# Substitutions in an antibody Fv against LALA0S15e01816g1_1

The target is LALA0S15e01816g1_1, from Saccharomycetaceae.

Target sequence: MSLFRTLQSRPRIITLFTHDVASKPSTLIMQQLRAGSSDKYEIEVHTKFPTLDQLKYMNGINSAALQAQVPNLSTLLLKDTTYETFNKDLKKCVSLKSWNSSSSLWVDWEKQKLGNDASSIKSALESV

Starting Fv, numbered sequentially along each chain: VH: QVQLVQSGAEVKKPGASVKVSCKASGYTFKKSFIHWVRQAPGQGLEWMGYIEILINDTKYNEKFKGKATMTSDTSASTAYMELSSLRSDDTAVYYCARSLLENPRRLDYWGQGTTVTVSS VL: DIVMTQSPSTLSASVGDRVTITCKASQSVYSFLAWYQQKPGKAPKLLISDASTLQSGVPSRFSGSGSGTEFTLTISSLQPDDFATYFCQQSRGGRSTFGQGTKLEIK

Modelled complex:
């Protein structure tokens, strides 16, 4: 079995983390994702708070955009993987003030890009 | 309880059009996709396309581009599929099925089907 | 277009049997594979999504496995209610293709 073939079989996923799929920030990002070439990536909608591993990875990509979305980011990065916020429903995280309701977060895992608004995803999809 | 109710059977002549409706209830219609799937007599299932209600985005199986038009009326919680220039090989049962934005690939609820018969 | 090929086309079995239905994709569909059951005159019913996730309300004797290009649906102990036609569906890139179906009949 070739590890190379296994890695090449993985989809390119762009994940939208959102507390409400119908919110304006989410809708505007989704419109850009649908307008892009859908045969070049798969779109994932995720309504739970990122895992600690995901948060660490995203922090290495763009900590400023991530901090704007996750107000208590620096505290969370020091927590145990089992800390209650990880995988928690994002609607609950909004009410607990650990998730910013005026934006949503998109992450292109393969291209190592992320942002929290429609203009940033539009720019990312237009770049070569 | 989630329910999709489709319009009744249609008998049409070649060259005519037909518009099938799919009325949704028991869930938030705008946060969903409505897929259309056809099944010719004695045949398997064929995906025709979908409409994403929230952003009014459509995706068609290339075979049905120019043939099928998918629309929705969010205020009526109803999706529509119109077939134009009907031919006898368009005779089939047409199903609507929903998926949610969180997993658009999961067609978890289906309408009862609408039989469209095209004969001269 | 991604072609989905089911095997066998028809399967004869008895109540209590373990049965397996296979779908092969012409190219990788990752884990974006669902299984449906259809009885005559009825709409399809979702059994399994994402290759292996059992739909709520579906008996645990149904299971799915596979990734990439080869997938299986297994019924561990066949019941009278399970005689039907089964379809796989791939959904890579938001475009779906169904397999041609497998008719499961009483032996």
């Amino acid at each position: 079995m070739s590890l190379f073939r296994t890695l090449q079989s993985r989809p390119r996923i762009i994940t939208l983390f959102t507390h409400d799929v119908a919110s304006k920030p989410s809708t505007l990002i989704m419109q850009q994702l649908r307008a892009g070439s859908s045969d070049k990536y798969e779109i994932e909608v995720h309504t739970k708070f990122p895992t600690l591993d995901q948060l660490k990875y995203m922090n290495g990509i763009n900590s400023a955009a991530l901090q704007a979305q996750v107000p208590n980011l620096s505290t969370l990065l020091l927590k145990d993987t089992t800390y209650e916020t990880f995988n928690k429903d994002l609607k609950k995280c909004v009410s607990l003030k650990s998730w910013n309701s005026s934006s949503s977060l998109w992450v292109d895992w393969e291209k190592q890009k992320l942002g929290n608004d429609a203009s940033s995803i539009k720019s990312a999809l237009e770049s070569v | 309880q989630v329910q999709l109710v489709q319009s009744g059977a249609e008998v049409k002549k070649p060259g005519a059009s037909v518009k099938v409706s799919c009325k949704a209830s028991g869930y938030t219609f705008k946060k969903s996709f409505i897929h259309w799937v056809r099944q010719a007599p004695g045949q398997g299932l064929e995906w025709m396309g979908y409409i994403e209600i929230l952003i009014n985005d459509t995706k068609y199986n290339e075979k049905f581009k120019g043939k099928a038009t998918m629309t929705s009326d969010t205020s009526a919680s109803t999706a529509y599929m119109e077939l134009s220039s009907l031919r006898s090989d368009d005779t089939a049962v047409y199903y609507c099925a929903r998926s949610l934005l969180e997993n658009p690939r999961r067609l978890d609820y289906w309408g009862q089907g609408t039989t469209v018969t095209v004969s001269s | 277009d991604i072609v989905m090929t089911q095997s066998p086309s028809t399967l004869s079995a008895s109540v209590g049997d373990r049965v397996t239905i296979t779908c092969k994709a012409s190219q990788s569909v990752y884990s974006f594979l669902a299984w449906y059951q259809q009885k005559p005159g009825k709409a399809p019913k979702l059994l399994i999504s994402d290759a292996s996730t059992l739909q709520s309300g579906v008996p645990s004797r149904f299971s799915g496995s596979g990734s990439g290009t080869e997938f299986t649906l297994t019924i561990s102990s066949l019941q009278p209610d399970d005689f039907a036609t089964y379809f796989c569906q791939q959904s890579r890139g938001g475009r779906s293709t169904f397999g041609q179906g497998t008719k499961l009949e009483i032996k």

All structures and outcomes here come from a structure prediction model's assessment of the interface, and none is measured.

## Light F32K

With light F32K, predicted affinity falls sharply. In the starting design, our initial baseline, this CDR-L1 phenylalanine rests against target E42. Lysine could in principle pair with that glutamate, yet the model cannot place the mutant reliably. The ring's packing probably matters more here than a complementary charge.

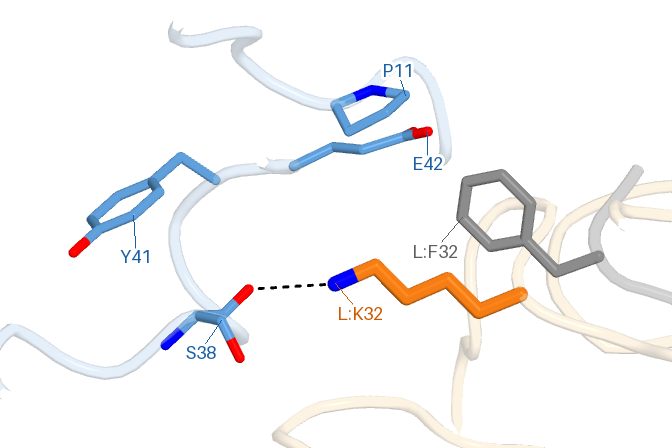
Light F32K near target P11, S38, Y41 and E42, with the old side chain in gray, the new one in orange and target residues in blue. These views use one predicted model apiece and draw its polar contacts as dashes; the discussion ignores those that don't recur across predictions.

## Heavy E102Y

The heavy E102Y mutant is predicted to bind much worse than the baseline. The CDR-H3 glutamate only grazes target V21, V45 and T47, but replacing it leaves no dependable binding geometry. Such faint contacts do not explain a loss this large.

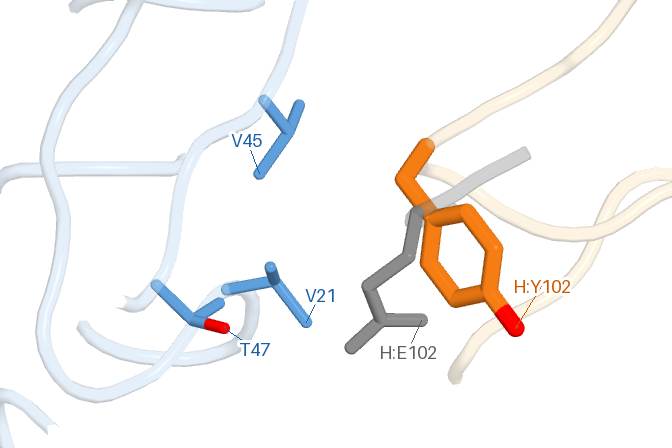
Heavy E102Y beside target V21, V45 and T47.

## Light S28H

Light S28H lowers predicted affinity. Serine and histidine at this CDR-L1 position both just brush target S9, so the contacts offer no clear reason for the drop. Serine stays.

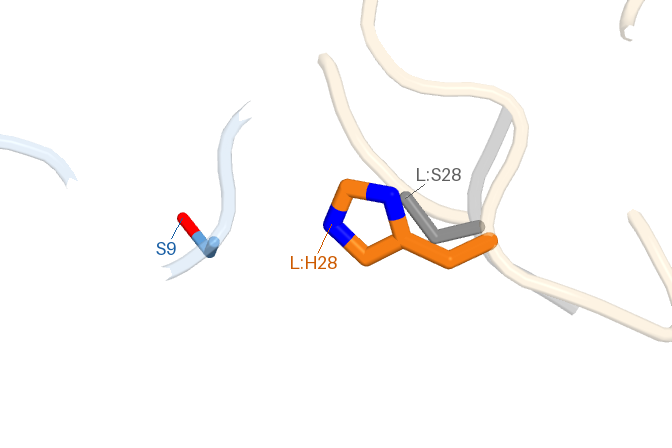
Light S28H next to target S9.

## Light R92F

Predicted binding gets worse with light R92F, in CDR-L3. Arginine hardly reaches target E42, whereas phenylalanine lies against it. Elsewhere, heavy I55 picks up target T27 and light F32 picks up target P11, while heavy K31 loses target A22. Removing a positive charge near an acidic residue may cost more than the added packing returns.

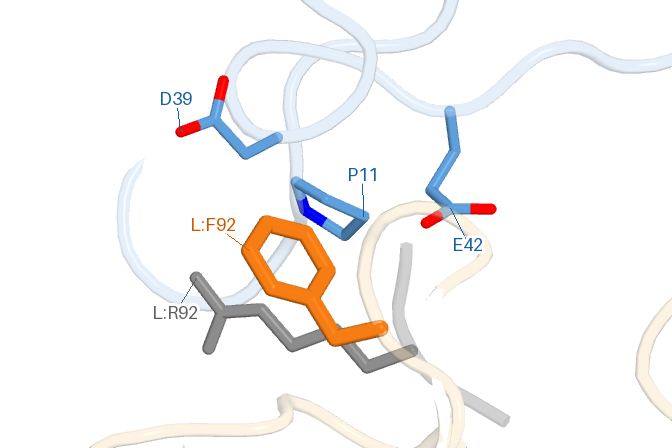
Light R92F with target P11, D39 and E42.

## Heavy L101I

Heavy L101I raises predicted affinity and becomes the baseline. The CDR-H3 leucine touches target V21, while isoleucine reaches both V21 and V45. Branching closer to the backbone plausibly fits this pair of hydrophobic valines better. Heavy I55 also gains target T27 and heavy K31 loses target A22, but the same shifts accompany light R92F, so they are a less convincing explanation.

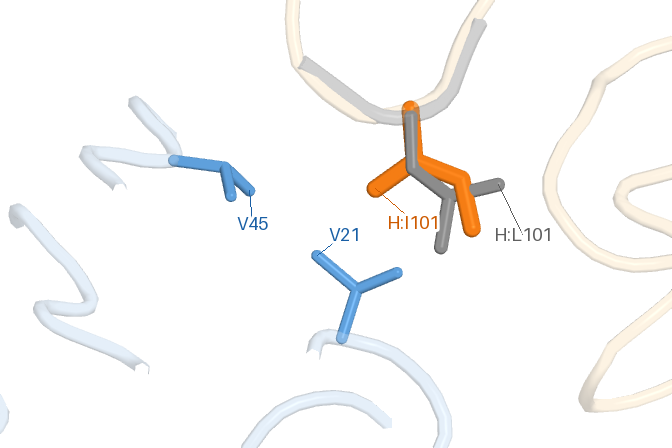
Heavy L101I beside target V21 and V45.

## Heavy L54F + heavy I101S

Combining heavy L54F + I101S makes predicted affinity fall steeply. In the baseline, heavy L54 in CDR-H2 sits against target A22 and T27, and heavy I101 covers the two valines. The mutant has no trustworthy placement. Serine would give up hydrophobic contact and phenylalanine might crowd its neighbors, but their effects cannot be separated.

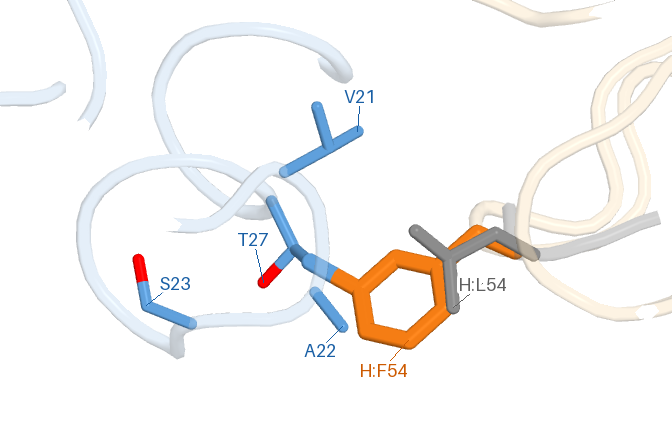
Heavy L54F among target V21, A22, S23 and T27.

## Heavy D57R + heavy L107W

The heavy D57R + L107W mutant is predicted to bind better, and both substitutions carry forward. In CDR-H2, heavy D57 lies against target R34. Arginine keeps that contact, hydrogen bonds to the R34 backbone and extends to target A35, so its reach may offset the like charges. Neither leucine nor tryptophan at heavy 107, in CDR-H3, contacts the target consistently. An indirect effect on the loop is still possible, so the gain belongs to the pair.

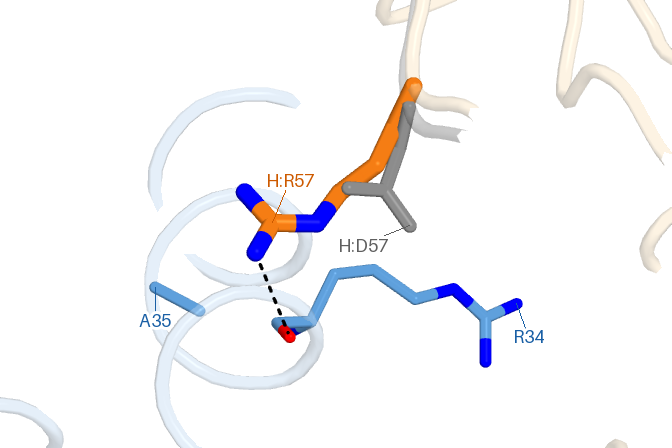
Heavy D57R with target R34 and A35.

## Heavy E52Y + heavy I101L

For heavy E52Y + I101L, predicted affinity drops far below the new baseline, and the model finds no convincing arrangement. Tyrosine cannot keep the salt bridge from heavy E52, in CDR-H2, to target R34. Leucine undoes the earlier improvement at target V21 and V45. Since the starting design tolerates that leucine, the lost bridge is the likelier cause, though this mutant does not isolate it.

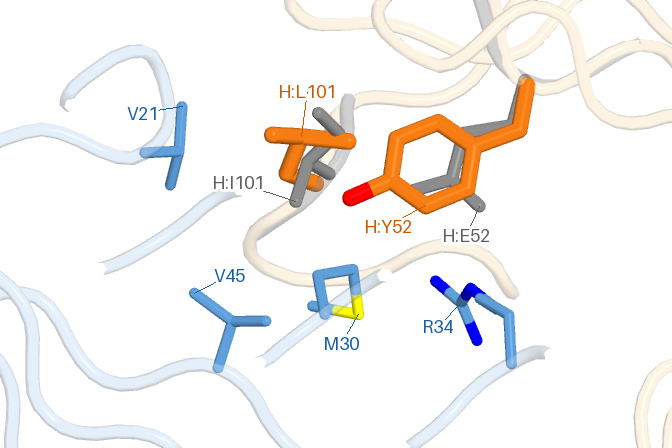
Heavy E52Y + I101L overlaid on the baseline pose, with target V21, M30, R34 and V45.

## Heavy F33W + heavy I101F

Together, heavy F33W + I101F weaken predicted binding. Tryptophan in CDR-H1 leans on target R34 as phenylalanine does, and heavy F101 adds target T47 to the contacts with V21 and V45. One or both larger rings may fit less comfortably, despite touching more of the target. Neither is kept.

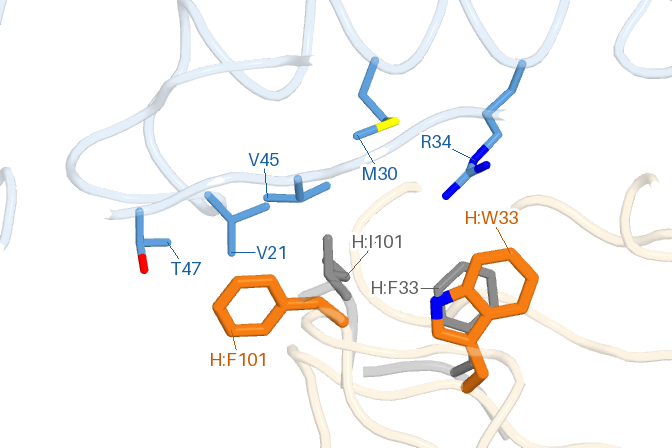
Heavy F33W + I101F with target V21, M30, R34, V45 and T47.

## Heavy F33E

Heavy F33E brings a large fall in predicted affinity. Glutamate replaces the ring's packing against target R34 with a salt bridge, but the Fv shifts and heavy L54 loses contact with target V21. Heavy E52 already pairs with that arginine, so a second acid may be a poor trade for a flat supporting surface.

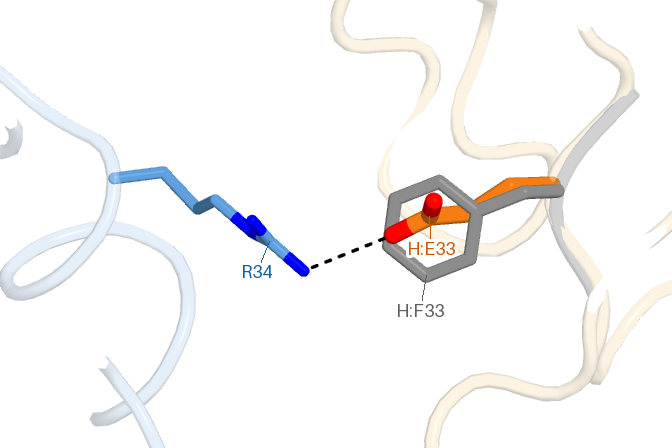
Heavy F33E next to target R34.

## Heavy R57E + light Y30R

The mutant carrying heavy R57E + light Y30R is predicted to bind far worse. In the baseline, heavy R57 engages target R34 and A35, while light Y30 in CDR-L1 rests on target P11. With both replaced, the model settles on no reliable complex. Aromatic rings often stack well on proline, so losing tyrosine could matter, but either substitution may be responsible.

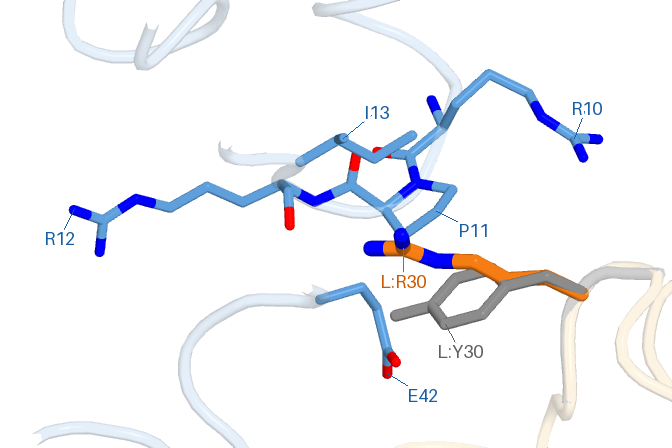
Light Y30R overlaid on the baseline pose, near target R10, P11, R12, I13 and E42.

## Heavy E52W

Predicted affinity falls heavily with heavy E52W. The salt bridge to target R34 is no longer possible, and the Fv's position becomes uncertain. This single substitution supports the importance of the glutamate, although lost charge and added bulk could both contribute.

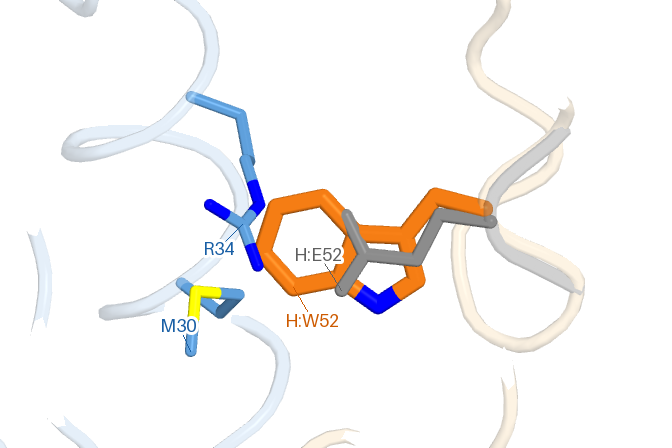
Heavy E52W overlaid on the baseline pose, with target M30 and R34.

## Light F32I

With light F32I, the Fv is predicted to bind worse. Isoleucine still meets target E42, but heavy L54 loses target V21 elsewhere in the interface. Taken with light F32K, this suggests that a hydrophobic side chain does part of the job and a flat ring does it better.

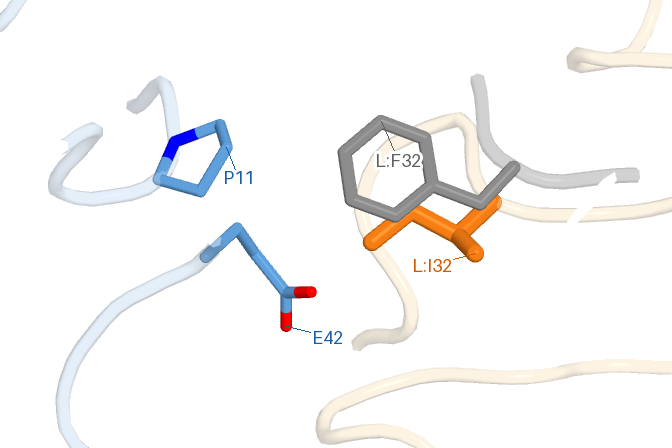
Light F32I beside target P11 and E42.

## Heavy R57F

Predicted affinity rises with heavy R57F, which becomes the baseline. Phenylalanine stays against target R34 while giving up the backbone hydrogen bond and the contact with A35, and light F32 gains target P11. That hydrogen bond is evidently dispensable in the model. A neutral ring may suit the target arginine by offering a broad surface without charge repulsion.

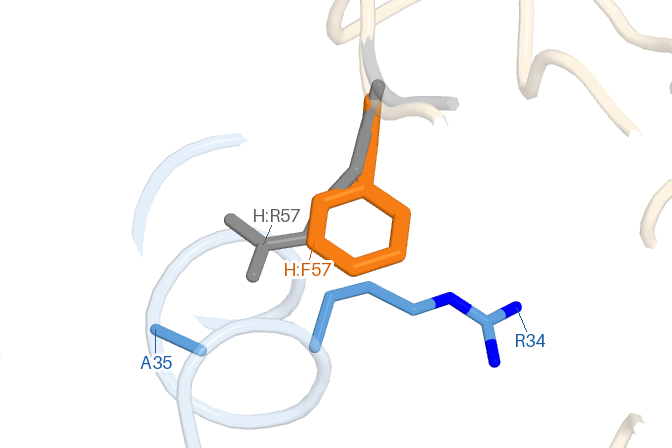
Heavy R57F with target R34 and A35.

## Heavy D57F + L101I + L107W

The best design of the series carries heavy D57F + L101I + L107W and an unchanged light chain. It is predicted to bind far better than the start, with a confidently modelled interface.

Final Fv: VH: QVQLVQSGAEVKKPGASVKVSCKASGYTFKKSFIHWVRQAPGQGLEWMGYIEILINFTKYNEKFKGKATMTSDTSASTAYMELSSLRSDDTAVYYCARSLIENPRRWDYWGQGTTVTVSS VL: DIVMTQSPSTLSASVGDRVTITCKASQSVYSFLAWYQQKPGKAPKLLISDASTLQSGVPSRFSGSGSGTEFTLTISSLQPDDFATYFCQQSRGGRSTFGQGTKLEIK

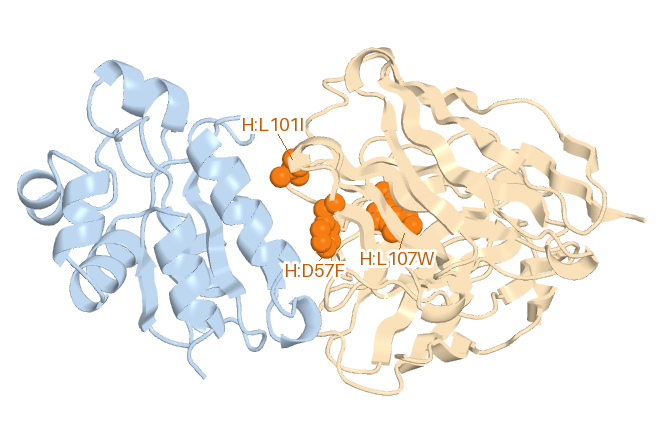
The whole final complex, with the target in pale blue, the Fv in pale orange and side chains that differ from the start as orange spheres.

## What this target wants from a binder

Around target R34, the predictions favor glutamate at heavy 52 for the salt bridge and phenylalanines at heavy 33 and 57 for packing. At target V21 and V45, they favor a medium-sized hydrophobe, with isoleucine the best tried at heavy 101. Near target P11 and E42, they favor an aromatic ring at light 32 and, less certainly, at light 30. Heavy W107 is retained, but its own contribution is unknown.

The final model also has heavy L54 and I55 covering parts of the target stretch from V21 to R34. Heavy K31 forms a salt bridge with target D20, heavy K59 hydrogen bonds to target S38, and the light G93 backbone hydrogen bonds to target E42. None of these binder positions is tested alone.

The predictions argue against bulky aromatics at heavy 52, an acid at heavy 33, lysine or isoleucine at light 32, and enlarging heavy 33 and 101 together. They also favor keeping heavy E102, light S28 and light R92 over the replacements tried, even though all three make only marginal contact with the target.